# Side-chain edits in a nanobody designed against an EthD domain-containing protein

The target is an EthD domain-containing protein from Schizophyllaceae.

Target sequence: MSDGKSAPGSLRKDRVRMAILVKRRKDMSYDEFADYWLNHHAKVFMSTRIVHKCLLRYEQMHISSSTAKAWNELKGIPITGFDGIAMFEAESYQDIQEMWDSEEYQTVIYPDELQFVDHEGSQVLPLDLWLGFDHTRFTTKAKL

Starting nanobody, numbered sequentially along the chain: EVQLVESGGGLVQAGGSLRLSCVASGITLGDRALAWYRQPPGNERDWVATILDERTYYADSVKGRFTVSRDNAKNTLYLQMNSLEPEDTATYYCWDGESKIWGQGTLVTVSS

Here is the predicted structure of the unmutated complex.
Amino acid sequence: MSDGKSAPGSLRKDRVRMAILVKRRKDMSYDEFADYWLNHHAKVFMSTRIVHKCLLRYEQMHISSSTAKAWNELKGIPITGFDGIAMFEAESYQDIQEMWDSEEYQTVIYPDELQFVDHEGSQVLPLDLWLGFDHTRFTTKAKL
Amino acid sequence: EVQLVESGGGLVQAGGSLRLSCVASGITLGDRALAWYRQPPGNERDWVATILDERTYYADSVKGRFTVSRDNAKNTLYLQMNSLEPEDTATYYCWDGESKIWGQGTLVTVSS
């Protein structure tokens, strides 16, 4: 087990995360975007060797629209303008750069992104990580 | 057990053609993502071509000369290589994106 917990005040040095705050194409509904991302783009992304070589983890974080709307109506919590988050985890930013710069990514994955992503409206966040705890790695607790 | 077996490599003169085959067992190719990679002597494995559903993708170095295709009735992936150049000399591998399994490779040598 590489690390289940980081020391207080110490960011991890053995991995990084990159979050992509995704904005959908202006001509797509949210449902069309979410379906393409989950059912078509995920297949394209997972199919390339380069992503398995360069990444430790890939996650798609789809907005729970019903929950977001309910919280906005009940508590006034603002609704985000972004449509989802793609999360990459890697040992280094250089690994993510290698993935993005690869001919395989640029030829296979990037053109598929153009089918559903508004790149100008999307944001890239390089992130350092502090892990306070992760109860899911040890399966020490039933769901509360 | 998933296996991929490449064949069709050999020695060919520059300007010549070869067709590589990759026969799959233990899986049905169907609409899976399949790809060819090549490893030139003393170098890393480079991406050559991908087929996904009905779409095909090629590295710039082979575009217009190589064609990837599949025959689901024969459970076989093909790479048609035309106008071969000495720089195409490599061991060619097929790769299945879903199982992440490589074949054993087939050597292509292009002489000038």

None of these binders has been made or assayed, and all structures and outcomes are computed predictions.

## 1. Leu52Lys and Tyr57Trp

Against the target, the Leu52Lys/Tyr57Trp variant is predicted to perform far worse than the starting design, which remains the baseline. Both edits lie in CDR2, where Leu52 rests against target Lys43 and Val44, and Tyr57 against target Thr107 and Val108. The variant cannot be placed reliably on the target. Repulsion between the new lysine and target Lys43 is plausible, but the two edits cannot be separated.

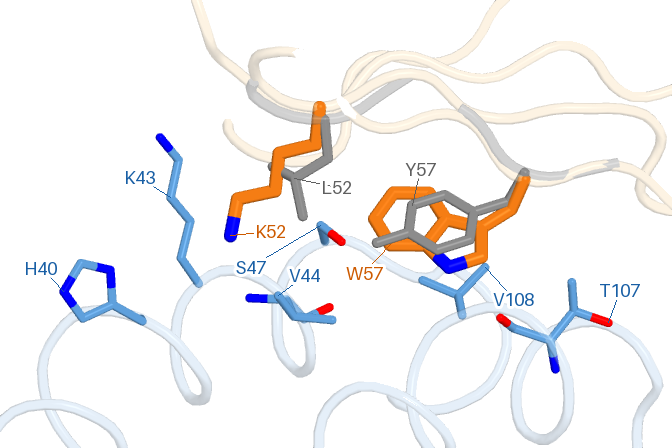
Tyr57Trp and Leu52Lys are laid onto the baseline pose near target Lys43, Val44, Thr107 and Val108, with old side chains gray, new ones orange and target residues blue. These views use one predicted model apiece and draw its polar contacts as dashes; the discussion ignores those that don't recur across predictions.

## 2. Tyr58Glu and Gly97Ile

With Tyr58Glu and Gly97Ile, the complex is expected to form less readily than with the baseline. CDR2 position 58 only grazes target Thr107 with either side chain. In CDR3, Gly97 brushes target Met46 and Ser47, whereas isoleucine presses against Ser47 and His52. The added bulk may fit poorly, or the new negative charge may be costly.

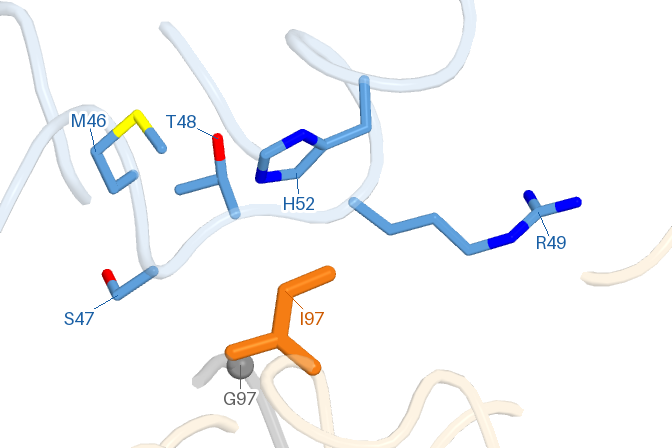
Gly97Ile is shown with target Met46, Ser47 and His52.

## 3. Trp95Lys and Gly97Val

Variant Trp95Lys/Gly97Val is modelled as a severely compromised binder. In the baseline, Trp95 of CDR3 lies against target Arg49 and His52, but the variant has no dependable bound arrangement. Replacing a broad ring with a positive charge beside an arginine is probably unfavorable, although the valine may contribute.

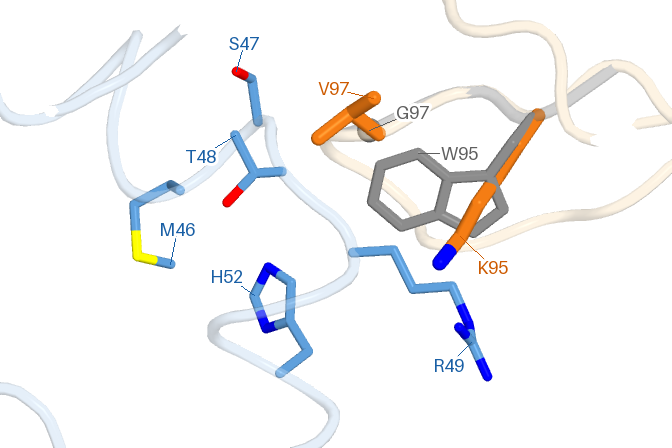
Trp95Lys and Gly97Val are laid onto the baseline pose beside target Ser47, Arg49 and His52.

## 4. Lys100Asp

With Lys100Asp, predicted binding goes up, and this variant becomes the baseline. The CDR3 lysine leans on target His52, which the shorter aspartate hardly reaches, so packing does not explain the gain. A negative charge probably suits the neighborhood of target Arg49 and Lys53 better than a positive one.

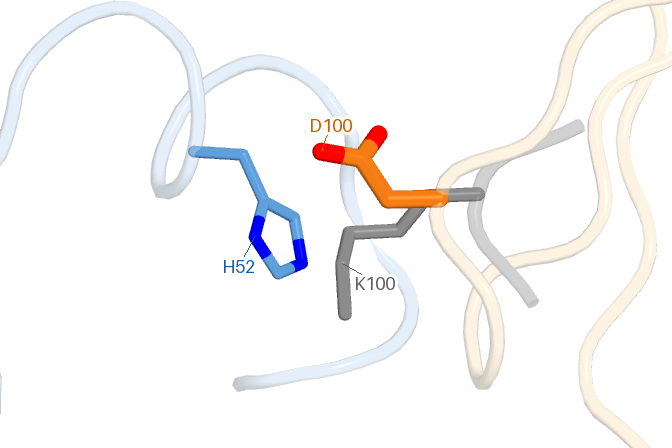
Lys100Asp is shown with target His52.

## 5. Ala33His and Tyr57Ile

The computed binding outcome for Ala33His with Tyr57Ile, relative to the baseline, is a loss. Ala33 in CDR1 touches target Ser47. Histidine extends this contact to target Lys43 and Val44, and hydrogen-bonds to Ser47 and the Lys43 backbone. Binder Ile57 still meets target Thr107 and Val108. The contacts alone do not explain the loss, which may reflect the cost of burying histidine or of losing the tyrosine ring.

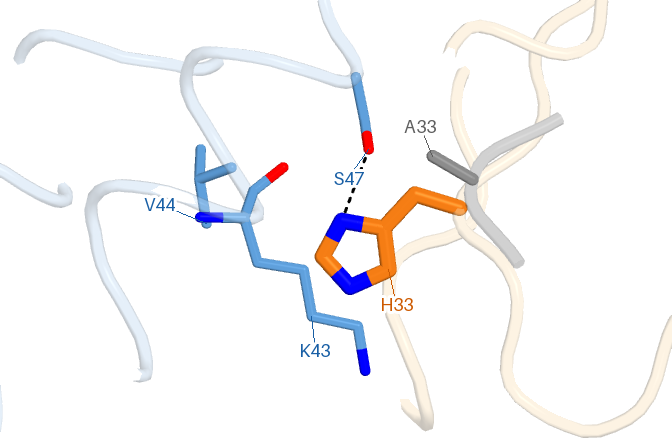
Ala33His is shown with target Lys43, Val44 and Ser47.

## 6. Tyr57Val

The Tyr57Val variant is predicted to perform worse against the target than the baseline. Valine keeps the contacts with target Thr107 and Val108, and binder Arg55 gains a hydrogen bond to the Val108 backbone. A small branched side chain presumably covers this helical surface less well than a flat ring.

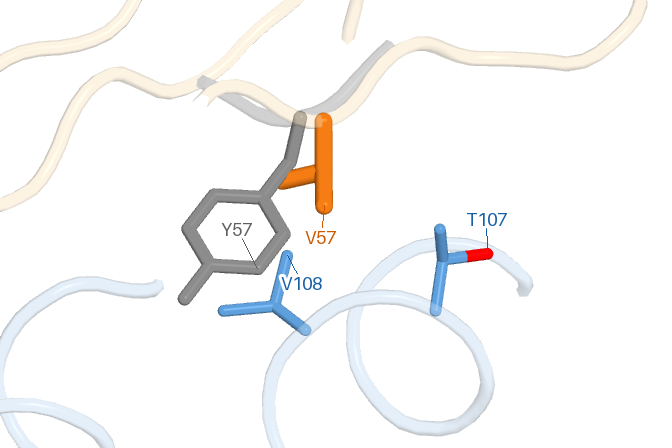
Tyr57Val is shown with target Thr107 and Val108.

## 7. Ala59Val

Upon Ala59Val, the complex is expected to form less readily. The baseline's CDR2 alanine scarcely reaches target Glu103, while valine sits against it. Pushing nonpolar bulk onto a carboxylate may displace water without offering a polar partner in return.

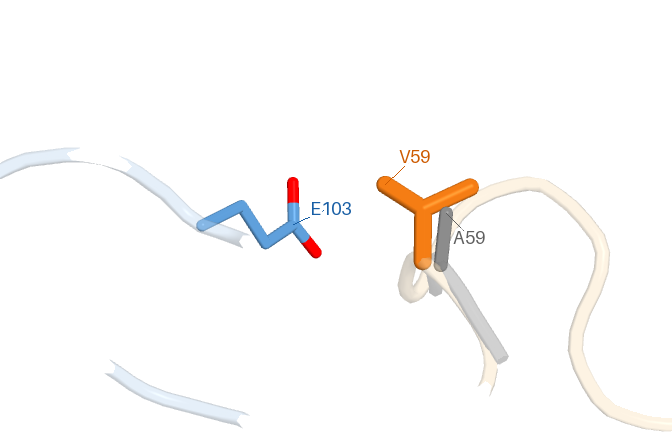
Ala59Val is shown with target Glu103.

## 8. Gly30Lys and Gly97Ala

Variant Gly30Lys/Gly97Ala is modelled as an improved binder, and both edits join Asp100 in the baseline. CDR1 position 30 makes no lasting target contact before or after. Binder Gly97 only skims target Met46 and His52, whereas alanine settles against Ser47. Its methyl group may fill a small gap, although an effect of Lys30 on charge or loop shape cannot be excluded.

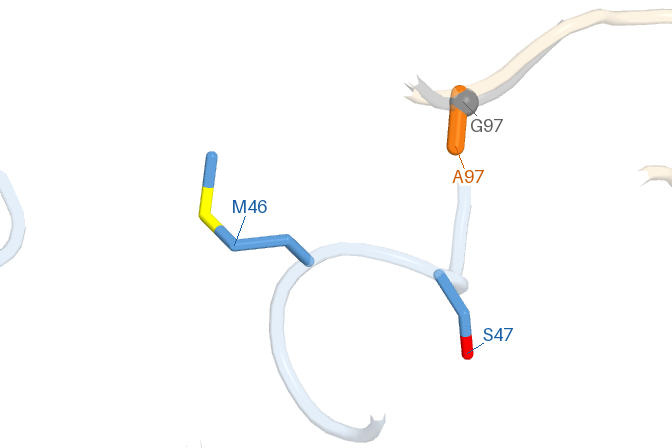
Gly97Ala is shown with target Met46 and Ser47.

## 9. Tyr57Gly

With Tyr57Gly, predicted binding falls far below the baseline. The packing against target Thr107 and Val108 disappears, and glycine forms no stable contact in its place. The drop exceeds that for valine, which suggests that coverage of this patch matters, though glycine may also loosen the backbone.

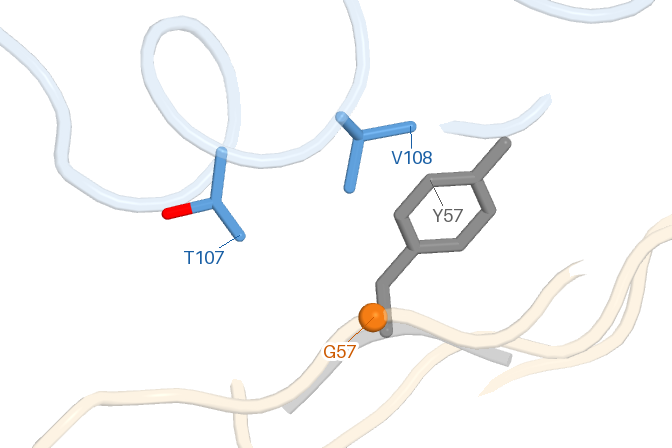
Tyr57Gly is shown with target Thr107 and Val108.

## 10. Arg55Leu and Ala97Leu

Compared with the baseline, the computed outcome for Arg55Leu with Ala97Leu is a large loss, and no trustworthy pose emerges. Leucine cannot form the salt bridge that Arg55 in CDR2 makes with target Asp112. At binder position 97, it may be too large for the space alanine occupies beside target Ser47. Either edit could be responsible.

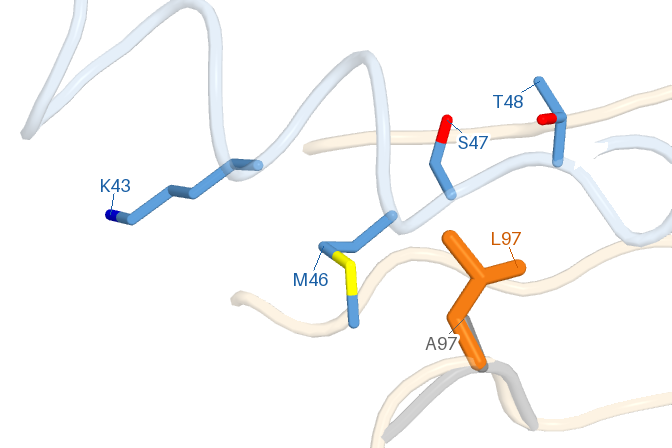
Ala97Leu is laid onto the baseline pose near target Met46, Ser47 and Thr48.

## 11. Tyr57Phe

Against the target, the Tyr57Phe variant is predicted to perform about on par with the baseline, which keeps its tyrosine. Phenylalanine lies on the same target residues, Thr107 and Val108. The hydroxyl therefore appears dispensable, with the ring supplying the useful contact.

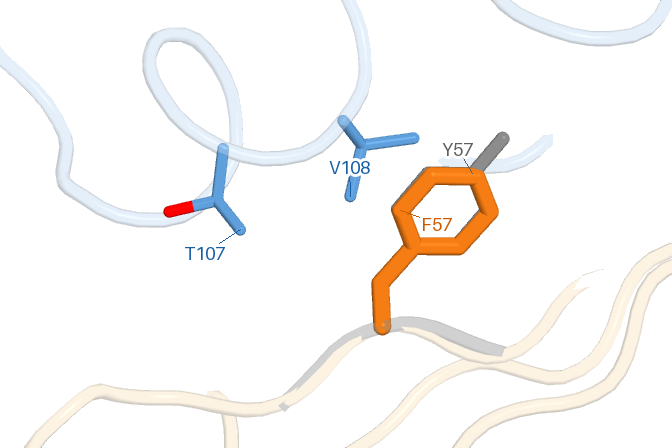
Tyr57Phe is shown with target Thr107 and Val108.

## 12. Tyr57His and Asp100Asn

With Tyr57His and Asp100Asn, the complex is expected to form much less readily. Histidine retains target Val108 but loses Thr107, and asparagine gives up the aspartate's marginal contact with target Arg49. A smaller, more polar ring and the removal of a negative charge may both contribute.

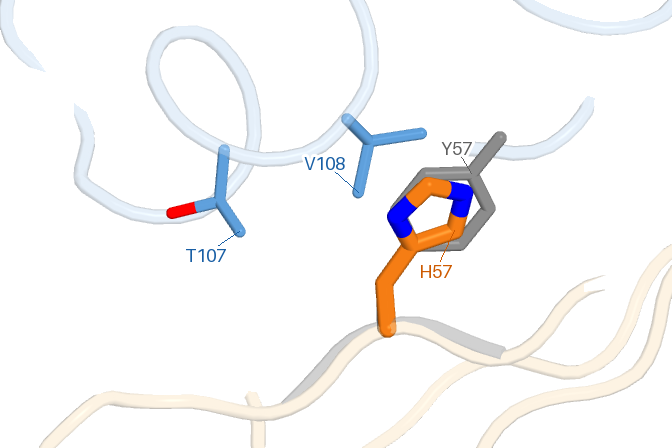
Tyr57His is shown with target Thr107 and Val108.

## 13. Trp95Ile

Variant Trp95Ile is modelled as a much weaker binder than the baseline. Tryptophan spans target Ser47, Thr48, Arg49 and His52, while isoleucine reaches only Arg49. Binder framework residue Tyr37 also loses its hydrogen bond to the Arg49 backbone, and a new contact between binder Ala97 and target Thr48 does not compensate. The indole seems both to cover this site and to steady neighboring interactions.

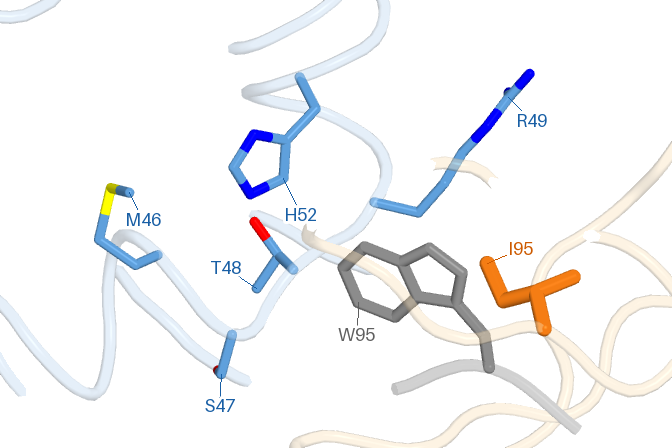
Trp95Ile is shown with target Ser47, Thr48, Arg49 and His52.

## 14. Tyr57Asp and Ala97His

With Tyr57Asp and Ala97His, predicted binding drops steeply, and the variant's position on the target is uncertain. Aspartate is a poor chemical substitute for a ring lying on target Thr107 and Val108, and histidine may crowd target Ser47 where alanine fits. Neither explanation is tested alone.

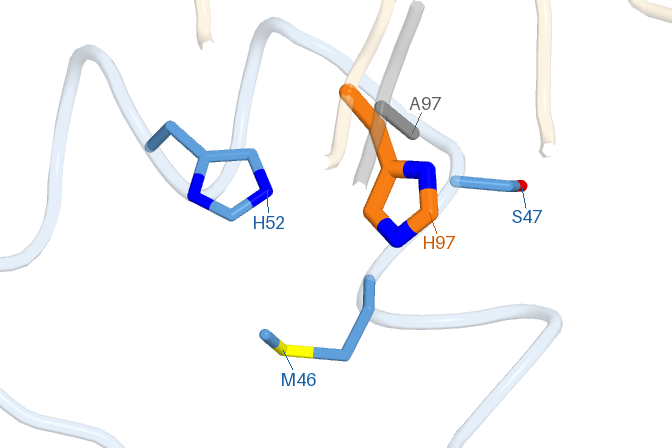
Ala97His is laid onto the baseline pose beside target Met46, Ser47 and His52.

## 15. Tyr58Arg and Asp100Tyr

The computed binding outcome for Tyr58Arg with Asp100Tyr is a loss against the baseline. Binder position 58 stays at the fringe of target Thr107. Tyr100 rests on target His52, replacing the aspartate's faint contact with Arg49. The result fits a preference for negative charge over packing at position 100, although the arginine may also carry a cost.

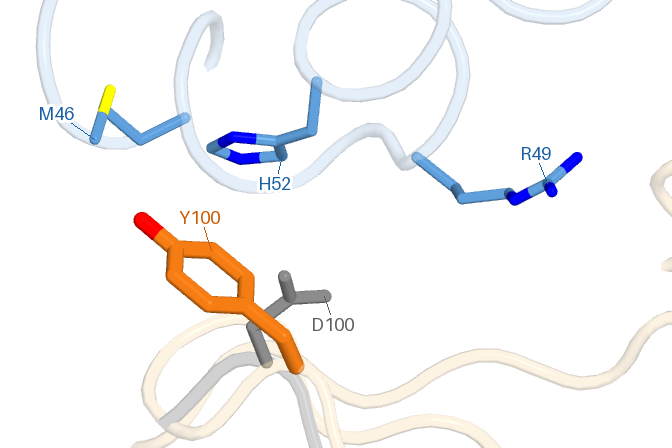
Asp100Tyr is shown with target Met46, Arg49 and His52.

## 16. Ala33Gly and Tyr57Trp

The Ala33Gly/Tyr57Trp variant is predicted to perform better than the baseline, and both edits are kept. Glycine largely gives up alanine's contact with target Ser47, while tryptophan takes over the packing on target Thr107 and Val108. The broader ring may cover that patch better, but glycine could also help by making room. Because Trp57 is tolerated here, Leu52Lys becomes the likelier cause of the loss in the first variant.

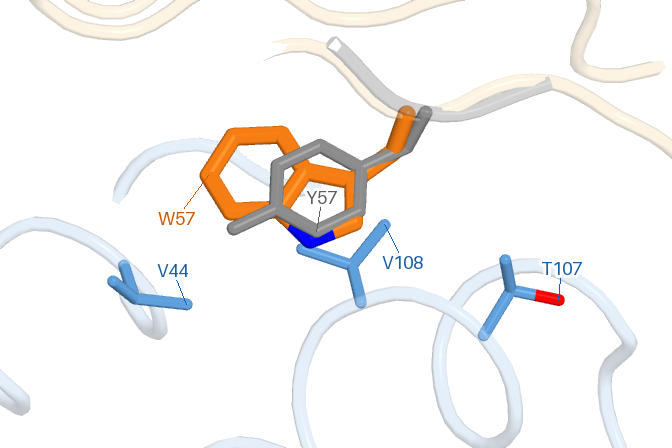
Tyr57Trp is shown with target Val44, Thr107 and Val108.

## The resulting design and the target's preferences

The best design carries Gly30Lys, Ala33Gly, Tyr57Trp, Gly97Ala and Lys100Asp. It is predicted to bind far better than the starting nanobody, and its interface is modelled with confidence.

Final sequence: EVQLVESGGGLVQAGGSLRLSCVASGITLKDRGLAWYRQPPGNERDWVATILDERTWYADSVKGRFTVSRDNAKNTLYLQMNSLEPEDTATYYCWDAESDIWGQGTLVTVSS

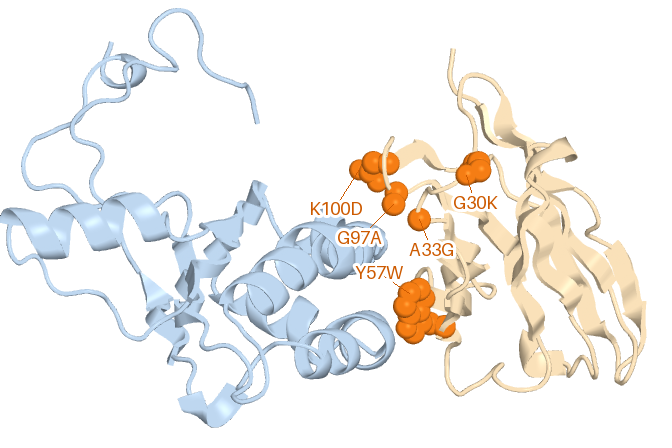
The final complex is shown with the target pale blue, the binder pale orange and the side chains that differ from the start as orange spheres.

The predictions favor large, hydrophobic aromatic side chains at two binder positions: tryptophan at 95, across target Ser47, Thr48, Arg49 and His52, and tryptophan, tyrosine or phenylalanine at 57, on target Thr107 and Val108. Binder Leu52 covers target Lys43 and Val44. The framework adds contacts that no variant probes, with Tyr37 on target Arg49 and Glu104, Trp47 along the helix from Glu103 to Val108, the Asp60 backbone at Glu103, and Trp102 on Arg49.

They also favor complementary charges. In the final model, binder Asp100 forms a salt bridge with target Arg49, and binder Arg55 keeps its bridge to target Asp112. The starting bridges from binder Asp31 and Asp53 to target Lys43 no longer appear.

Small side chains are favored at binder positions 33, 59 and 97, although the evidence for 33 and 97 comes only from paired edits. The changes to avoid are added bulk at these sites, even when it creates contacts, smaller or charged replacements at 57 and 95, and probably a positive charge at 52 or 100.